# Nanobody mutations at a helical surface of a Phyllobacterium brassicacearum histidine kinase

Target histidine kinase, possibly a single domain: MPQQVSMAFALPGGEKSTPSRNRPIDLVHLTRETFGNRALEIEILNLFSRQICGIVDRLAHANPDDRVRLAKSLKGSARAIGAFRVAEMAEAVEQAPSDLRKIKDLRPVIDDTRDYIAAITR

Starting nanobody: QVQLVESGGALVQPGGSLRLSCAASGFIFRLSILRWYRQAPGKEREWVAGMTPFLNSTSYEDSVKGRFTISRDDARNTVYLQMNSLKPEDTAVYYCNVLGRGNYWGQGTQVTVSS

Predicted starting complex, target first:
Amino acid sequence: MPQQVSMAFALPGGEKSTPSRNRPIDLVHLTRETFGNRALEIEILNLFSRQICGIVDRLAHANPDDRVRLAKSLKGSARAIGAFRVAEMAEAVEQAPSDLRKIKDLRPVIDDTRDYIAAITR
Amino acid sequence: QVQLVESGGALVQPGGSLRLSCAASGFIFRLSILRWYRQAPGKEREWVAGMTPFLNSTSYEDSVKGRFTISRDDARNTVYLQMNSLKPEDTAVYYCNVLGRGNYWGQGTQVTVSS
């Protein structure tokens, strides 16, 4: 059995195989940004995971102006690493900082992303 | 390969300020981890400050917290260390370190804090 199929992280063609829904981080993007340096990829992934720990609570407790600044920073960070769903939801918070439902909806995406990072950095 | 060139080191009186620059000959990638180290005469090189690519996260060695600030300017491919309230114990050669496509070090810039 080719090792490459299991290393693809999601099989193309399945109903749950869409890149944006089944892979919290676009690994093609990340590999390009790190020039295939696996040690850097692991370091960067673990840093991101640690630094977004508690981000939902920080957003929820911030006043609206600080919430916008923090959401904008999360968006930029997520785009840089290839966490495009996190970036999309961070943008939604940035654009509607008083809509607390958007912050609530971010939590499962953050949790999924951190779980994914833990799985691919073992 | 990327070469790093530090500048801005000088002789300064206690209480003074300096801004160190670390210019990269190549592009500093968005996901690079940026650090400053220093080495005083007869001592080992020690970490001073670091900056991750995420959430504007910076960290500092305890003796420089509140006095030193690391920053980056992506448009200029440059890392900075703003050093305020300088003390004689800050006297050292300061080195820039960039962990990106490889692990790159500059040649160092001398900071001397003396009356």
């Amino acid at each position: 059995m080719p090792q490459q199929v299991s290393m693809a992280f999601a099989l193309p063609g399945g109903e749950k195989s869409t890149p944006s829904r089944n892979r919290p981080i676009d690994l093609v993007h990340l590999t390009r940004e790190t020039f295939g340096n696996r040690a850097l990829e692991i370091e960067i992934l673990n840093l991101f995971s640690r630094q977004i720990c508690g981000i939902v609570d920080r957003l929820a407790h911030a006043n609206p102006d600080d919430r916008v600044r923090l959401a904008k920073s999360l968006k930029g960070s997520a785009r840089a690493i290839g966490a495009f769903r996190v970036a999309e939801m961070a943008e939604a918070v940035e654009q509607a900082p008083s809509d607390l439902r958007k912050i609530k909806d971010l939590r499962p995406v953050i949790d999924d992303t951190r779980d994914y990072i833990a799985a691919i950095t073992r | 390969q990327v070469q790093l060139v530090e500048s801005g080191g000088a002789l300064v009186q206690p209480g003074g300020s300096l801004r160190l620059s670390c210019a990269a000959s190549g592009f500093i990638f968005r996901l690079s981890i940026l650090r400053w180290y220093r080495q005083a005469p007869g001592k080992e090189r020690e970490w001073v400050a670091g900056m991750t690519p995420f959430l504007n996260s910076t960290s500092y060695e305890d003796s420089v917290k509140g006095r030193f600030t690391i920053s980056r300017d992506d448009a200029r491919n440059t890392v900075y260390l703003q050093m305020n309230s300088l003390k004689p114990e800050d006297t050292a050669v300061y080195y820039c370190n960039v962990l990106g496509r490889g692990n790159y070090w500059g040649q160092g810039t001398q900071v001397t804090v003396s009356s």

The site is mostly helical. Initially, the binder's CDR1 and CDR2 cover a nonpolar patch around target I44, L47, A80 and I81, bordered by polar E43, Q51 and S77, while CDR1 and CDR3 meet target loop residue F35. Numbering is sequential along each chain rather than by an antibody scheme.

All structures and effects are computed, not measured. Each variant is made from, and compared with, the incumbent, the best design so far. Mutations always refer to the binder.

## 1. F54L

Binder F54 in CDR2 packs against target I44, L47, F48, S77 and I81. With leucine here, predicted affinity is lower.

L54 reaches the same residues, but may fill the space less fully than the ring. Binder T52 also loses its hydrogen bond to target Q51, although binder R35 gains a salt bridge to target E43.

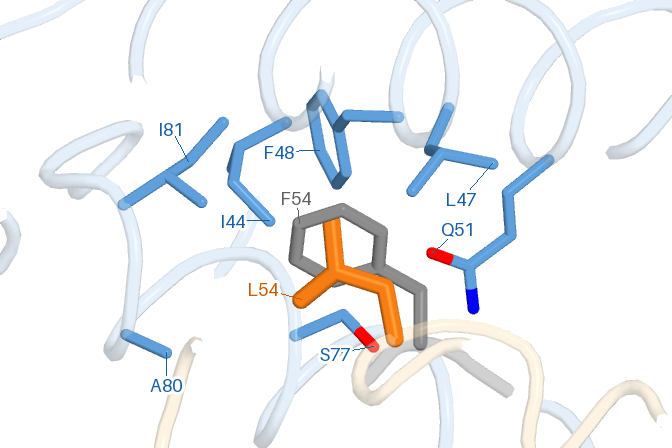
F54L beside target I44, L47, F48 and I81, with the old side chain gray, the new one orange and target residues blue. Dashes in these pictures mark polar contacts in a single prediction; the discussion ignores those that don't recur across predictions.

## 2. T52V+S57E+L99S

Binder T52 and S57 both hydrogen-bond to target Q51, T52 also contacts target L47, and binder L99 grazes target L40. The combination is predicted to diminish binding.

E57 keeps its bond, but V52, lacking a hydroxyl, retains only L47. Binder F54 loses target L47 and F48. Looser CDR2 packing may be responsible, though no mutation is isolated.

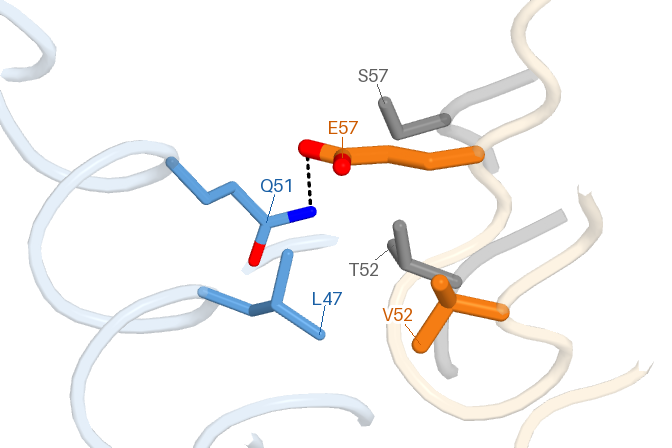
T52V and S57E with target L47 and Q51.

## 3. L31V+T52Q+N56Y

Binder L31 rests on target I44 and A80, binder T52 engages target L47 and Q51, and binder N56 lightly brushes target S73. This variant is strongly disfavored by the calculation.

No reliable binding arrangement emerges. Shortening a hydrophobic contact while enlarging two CDR2 residues could spoil the fit.

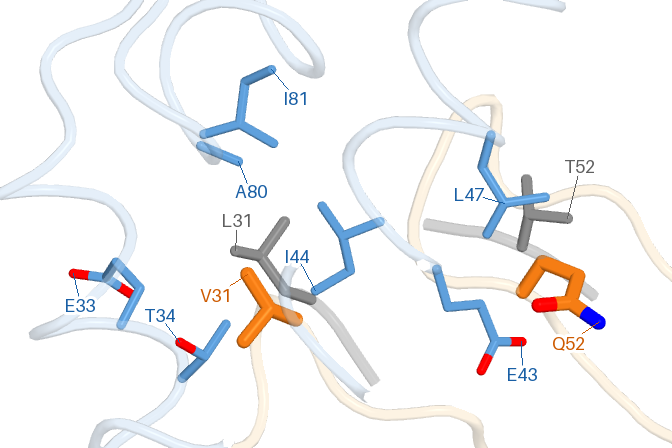
L31V and T52Q near target I44, L47 and A80.

## 4. S57R+G100E+R101P

Binder S57 bonds to target Q51. In CDR3, G100 lies at the margin of target N37 and L40, and R101 leans on target F35. Predicted affinity is far lower after these mutations.

The binder's placement becomes uncertain. Removing glycine and adding proline both restrict the backbone, which might distort CDR3.

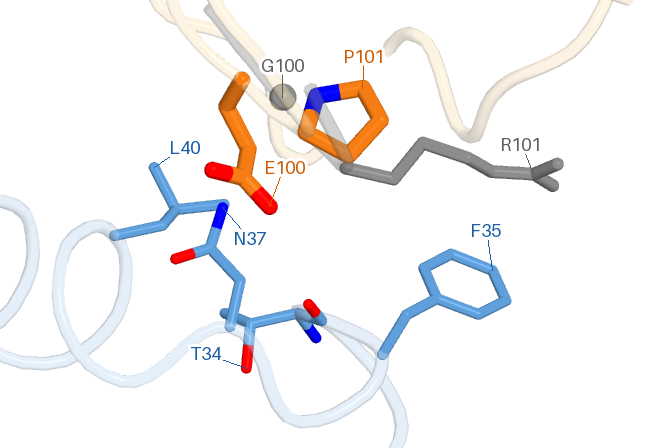
G100E and R101P, overlaid on the earlier pose, with target F35, N37 and L40.

## 5. F29L+S57R+G100S

Binder F29 contacts target F35, while binder S57 bonds to target Q51 and binder G100 skirts target N37 and L40. Together, the mutations are predicted to destabilize the complex greatly.

Again, no dependable pose results. Like variant 4, this one introduces R57 and removes G100, making both suspects without separating them.

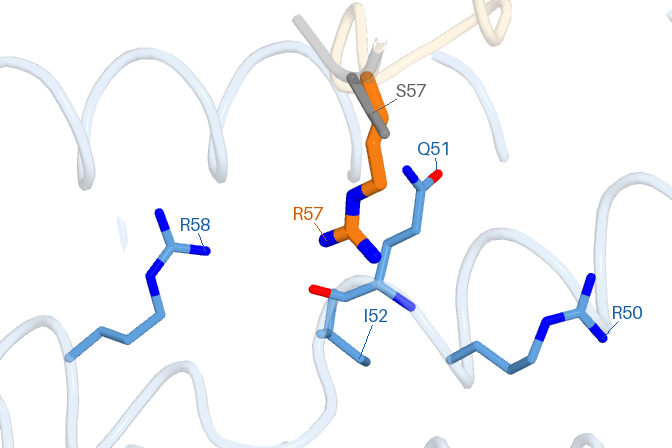
S57R, overlaid on the earlier pose, near target R50, Q51 and R58.

## 6. F29L

Binder F29 in CDR1 touches only target F35. The leucine variant is predicted to bind more tightly and becomes the incumbent.

L29 contacts both target T34 and F35, perhaps because a branched, flexible side chain follows this edge better than a flat ring. Binder I33 and L99 gain packing against target L40, and binder R35 pairs with target E43, though these gains also appear in variant 1. The result points to S57R, G100S or both as the problem in variant 5.

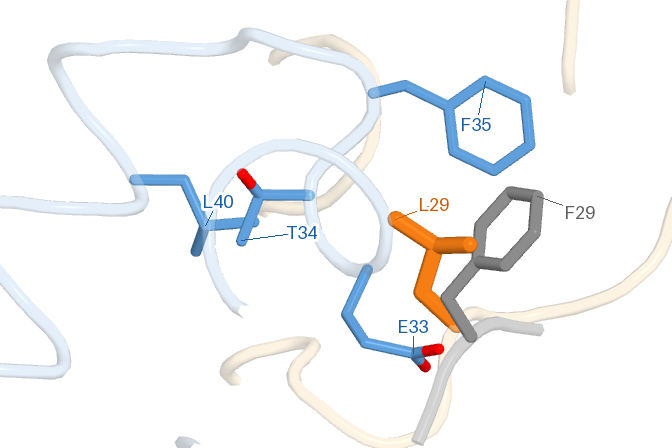
F29L beside target T34 and F35.

## 7. F54L

With F29L in place, binder F54 keeps its five packing partners and also makes a backbone hydrogen bond to target Q51. Here leucine gives much lower predicted affinity.

The binder cannot be placed with confidence. Together with variant 1, this suggests that the incumbent's pose relies on the ring's bulk, beyond hydrophobicity alone.

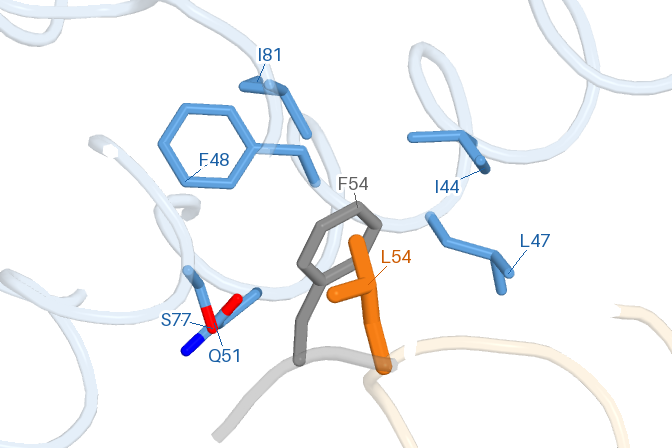
F54L among target I44, L47, F48, Q51 and I81.

## 8. L99F

Binder L99 in CDR3 packs against target L40 alone. Phenylalanine is predicted to boost binding, and L99F joins F29L in the incumbent.

F99 spans target A39, L40 and E43. The larger ring probably buries helix surface that leucine leaves exposed.

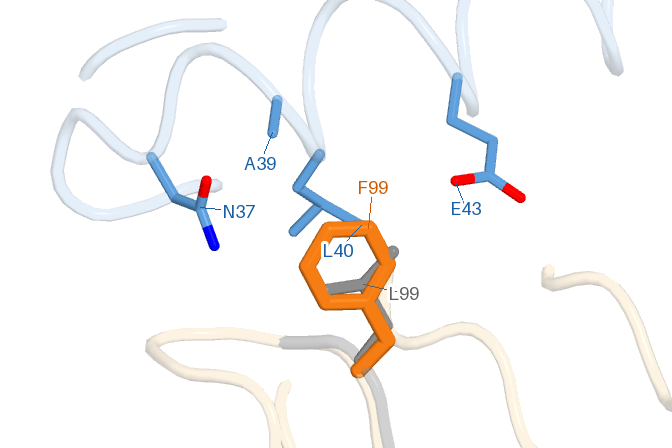
L99F with target N37, A39, L40 and E43.

## 9. T52V+F54R+N56G

Binder T52 contacts target L47 and Q51, binder F54 occupies the nonpolar patch, and binder N56 just reaches target S73. The calculation strongly disfavors this set.

The binder repositions: V52 meets target I44, R54 forms a salt bridge with target E33, and G56 has no stable partner. Binder L55 loses target Q51 and S73. The new contacts apparently fail to offset the lost packing here, and glycine may also loosen CDR2.

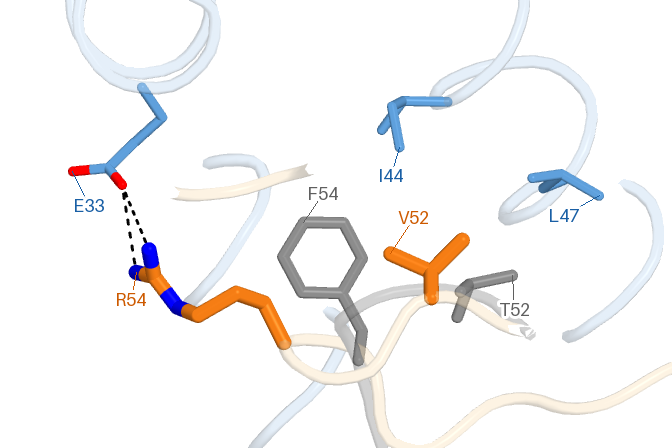
F54R and T52V with target E33, I44 and L47, the old binder overlaid on the new pose.

## 10. L29W

Binder L29 sits against target T34 and F35. Tryptophan is predicted to diminish binding sharply.

W29 hydrogen-bonds to target E33 and packs against E33, T34 and L40, but leaves F35. Elsewhere, binder I33 loses target L40, binder F99 loses target A39, and binder F54 loses its backbone bond to target Q51. In this pose, the bulky indole may win local contacts at the expense of the wider fit.

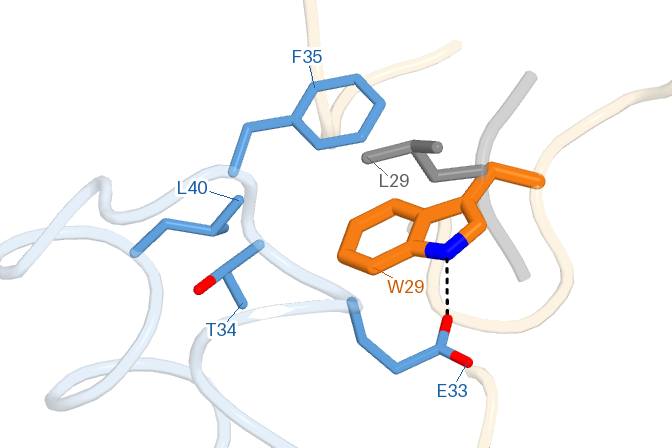
L29W with target E33, T34, F35 and L40.

## 11. L29F+F54L+N56P

Binder L29 contacts target T34 and F35, binder F54 covers the nonpolar patch, and binder N56 grazes target S73. The variant is predicted to bind far more weakly.

F29 retains only F35, L54 misses target I44 and I81, and P56 hardly reaches target Q51. Reversing a favorable mutation while adding an unfavorable one plausibly explains this, leaving proline's effect unknown.

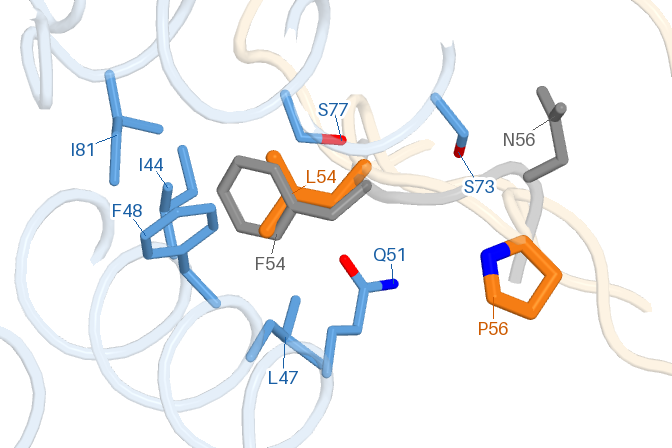
F54L and N56P near target L47, F48, Q51 and S73.

## 12. R101Y

Binder R101 packs against target F35, and its backbone hydrogen-bonds to target N37. Predicted affinity is much lower with tyrosine.

No credible pose is obtained. Arginine's flexible chain and positive charge can suit an aromatic partner such as F35, and a rigid, neutral ring may be a poor substitute.

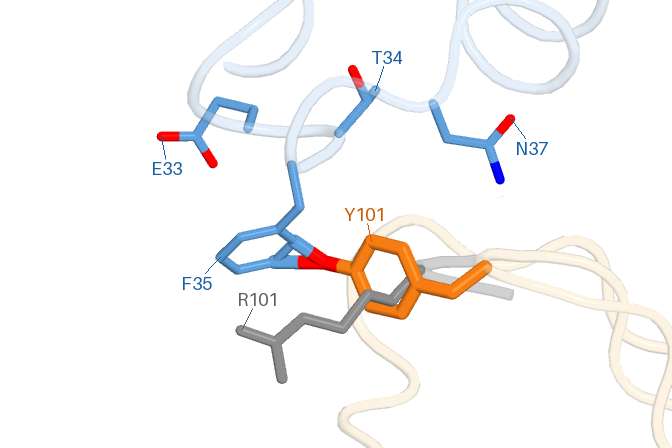
R101Y beside target F35 and N37.

## 13. L29Y+S57L+G102R

Binder L29 touches target T34 and F35, binder S57 bonds to target Q51, and binder G102 lies just within reach of target N37. These mutations are predicted to destabilize the complex markedly.

Y29 hydrogen-bonds to target E33, L57 trades the Q51 bond for packing on target L47, and R102 finds no steady partner. Binder R30 and L31 move from target A80 toward E33, and binder I33 loses target I44. The added polar contacts may not repay this lost packing.

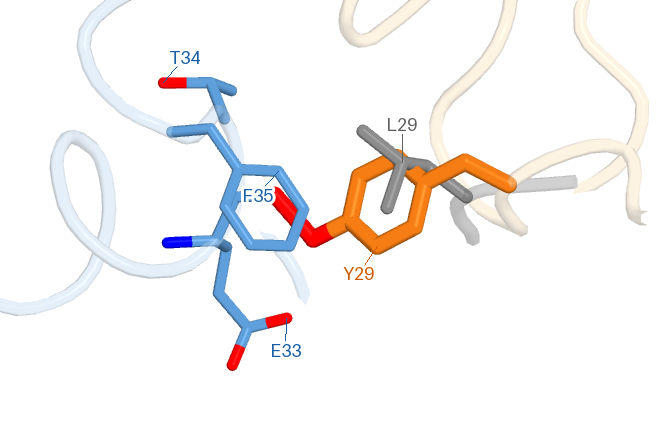
L29Y with target E33, T34 and F35.

## 14. R30H+R101S+G102Q

Binder R30 rests on target A80, binder R101 engages target F35 and N37, and binder G102 brushes N37. The calculation weighs heavily against this variant.

Its pose is unresolved. Losing R101 is a plausible cause given variant 12, though the other mutations may contribute.

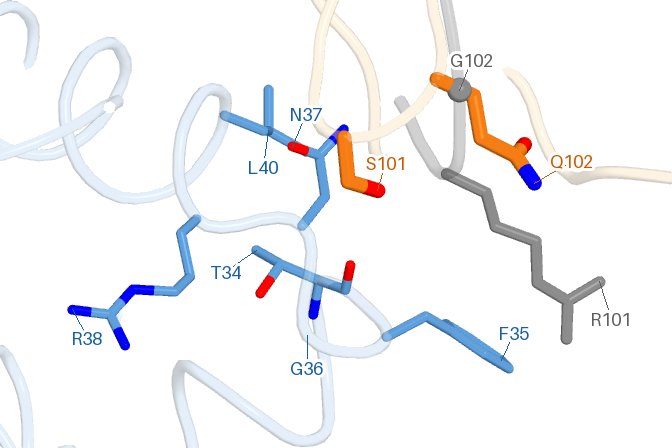
R101S and G102Q, overlaid on the earlier pose, near target F35 and N37.

## 15. R30K+L31Y+F54Q

Binder R30, L31 and F54 together cover target A80, I44 and the adjoining nonpolar surface. Replacing all three makes predicted affinity far lower.

No trustworthy complex is found. Glutamine offers neither the ring's packing nor a charge, and tyrosine may crowd position 31, but their effects cannot be separated.

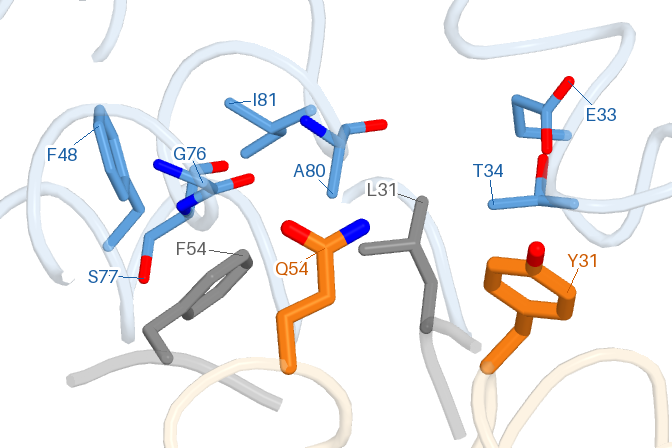
F54Q and L31Y, overlaid on the earlier pose, near target F48, S77, A80 and I81.

## 16. L29W+T52V+F54R

Binder L29 contacts target T34 and F35, binder T52 engages target L47 and Q51, and binder F54 fills the nonpolar patch. The combination is predicted to stabilize the complex and becomes the incumbent.

The binder shifts. R54 forms a salt bridge with target E33 and packs against A80, while V52 meets target I44. W29 only grazes target F35, which binder I28 now contacts, and binder R30 hydrogen-bonds to the backbone of target R32.

L29W is disfavored alone, as is T52V+F54R alongside N56G, so these mutations appear to depend on context. The shift may relieve crowding around the tryptophan. Keeping N56 could also matter, and the contacts do not settle which difference from variant 9 is decisive.

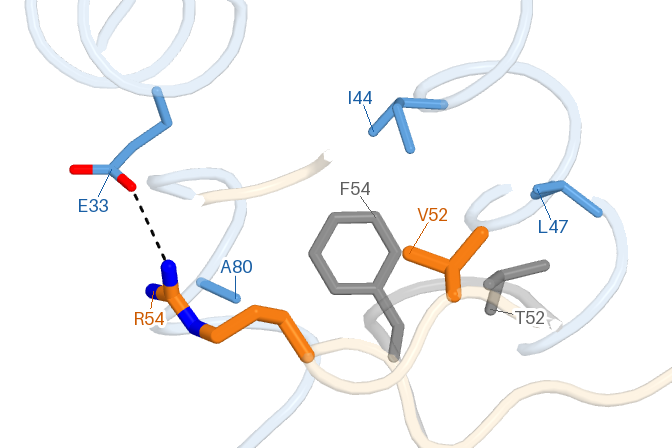
F54R and T52V with target E33, I44, L47 and A80, the old binder overlaid on the new pose.

## What the predictions favor

Variant 16 is the best overall, carrying F29W+T52V+F54R+L99F relative to the start. Its predicted affinity is far higher than the starting design's, and its interface is modelled with confidence.

Final nanobody: QVQLVESGGALVQPGGSLRLSCAASGFIWRLSILRWYRQAPGKEREWVAGMVPRLNSTSYEDSVKGRFTISRDDARNTVYLQMNSLKPEDTAVYYCNVFGRGNYWGQGTQVTVSS

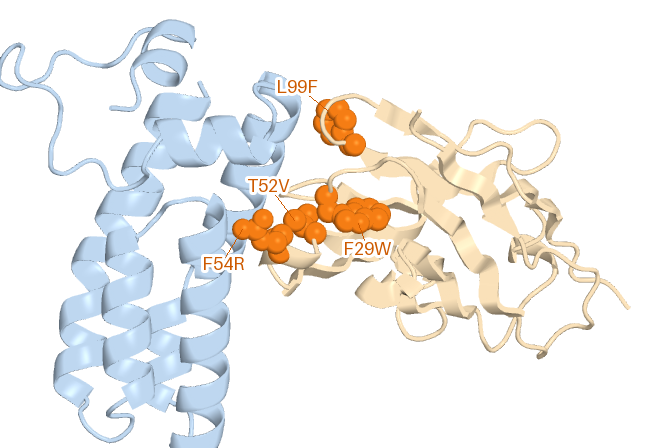
The final complex, with the target pale blue, the binder pale orange and side chains that differ from the start as orange spheres.

The predictions favor a nonpolar center flanked by charge pairs. Aliphatic binder residues L31, I33, V52 and L55 cover target I44, and an aromatic ring at binder 99 covers target A39, L40 and E43. Binder R35 and R54 pair with target E43 and E33, respectively. Binder I28, R30 and R101 surround target F35, while the backbones of binder L55 and G100 bond to target Q51 and S77, and to N37, respectively.

Binder positions 29, 52 and 54 are best chosen together: leucine, threonine and phenylalanine suit the original pose, whereas tryptophan, valine and arginine suit the shifted one. The calculations argue against leucine at 54, tyrosine at 101 and L29W on its own. Replacing binder S57 or G100 also warrants caution, although that evidence comes only from combined mutations.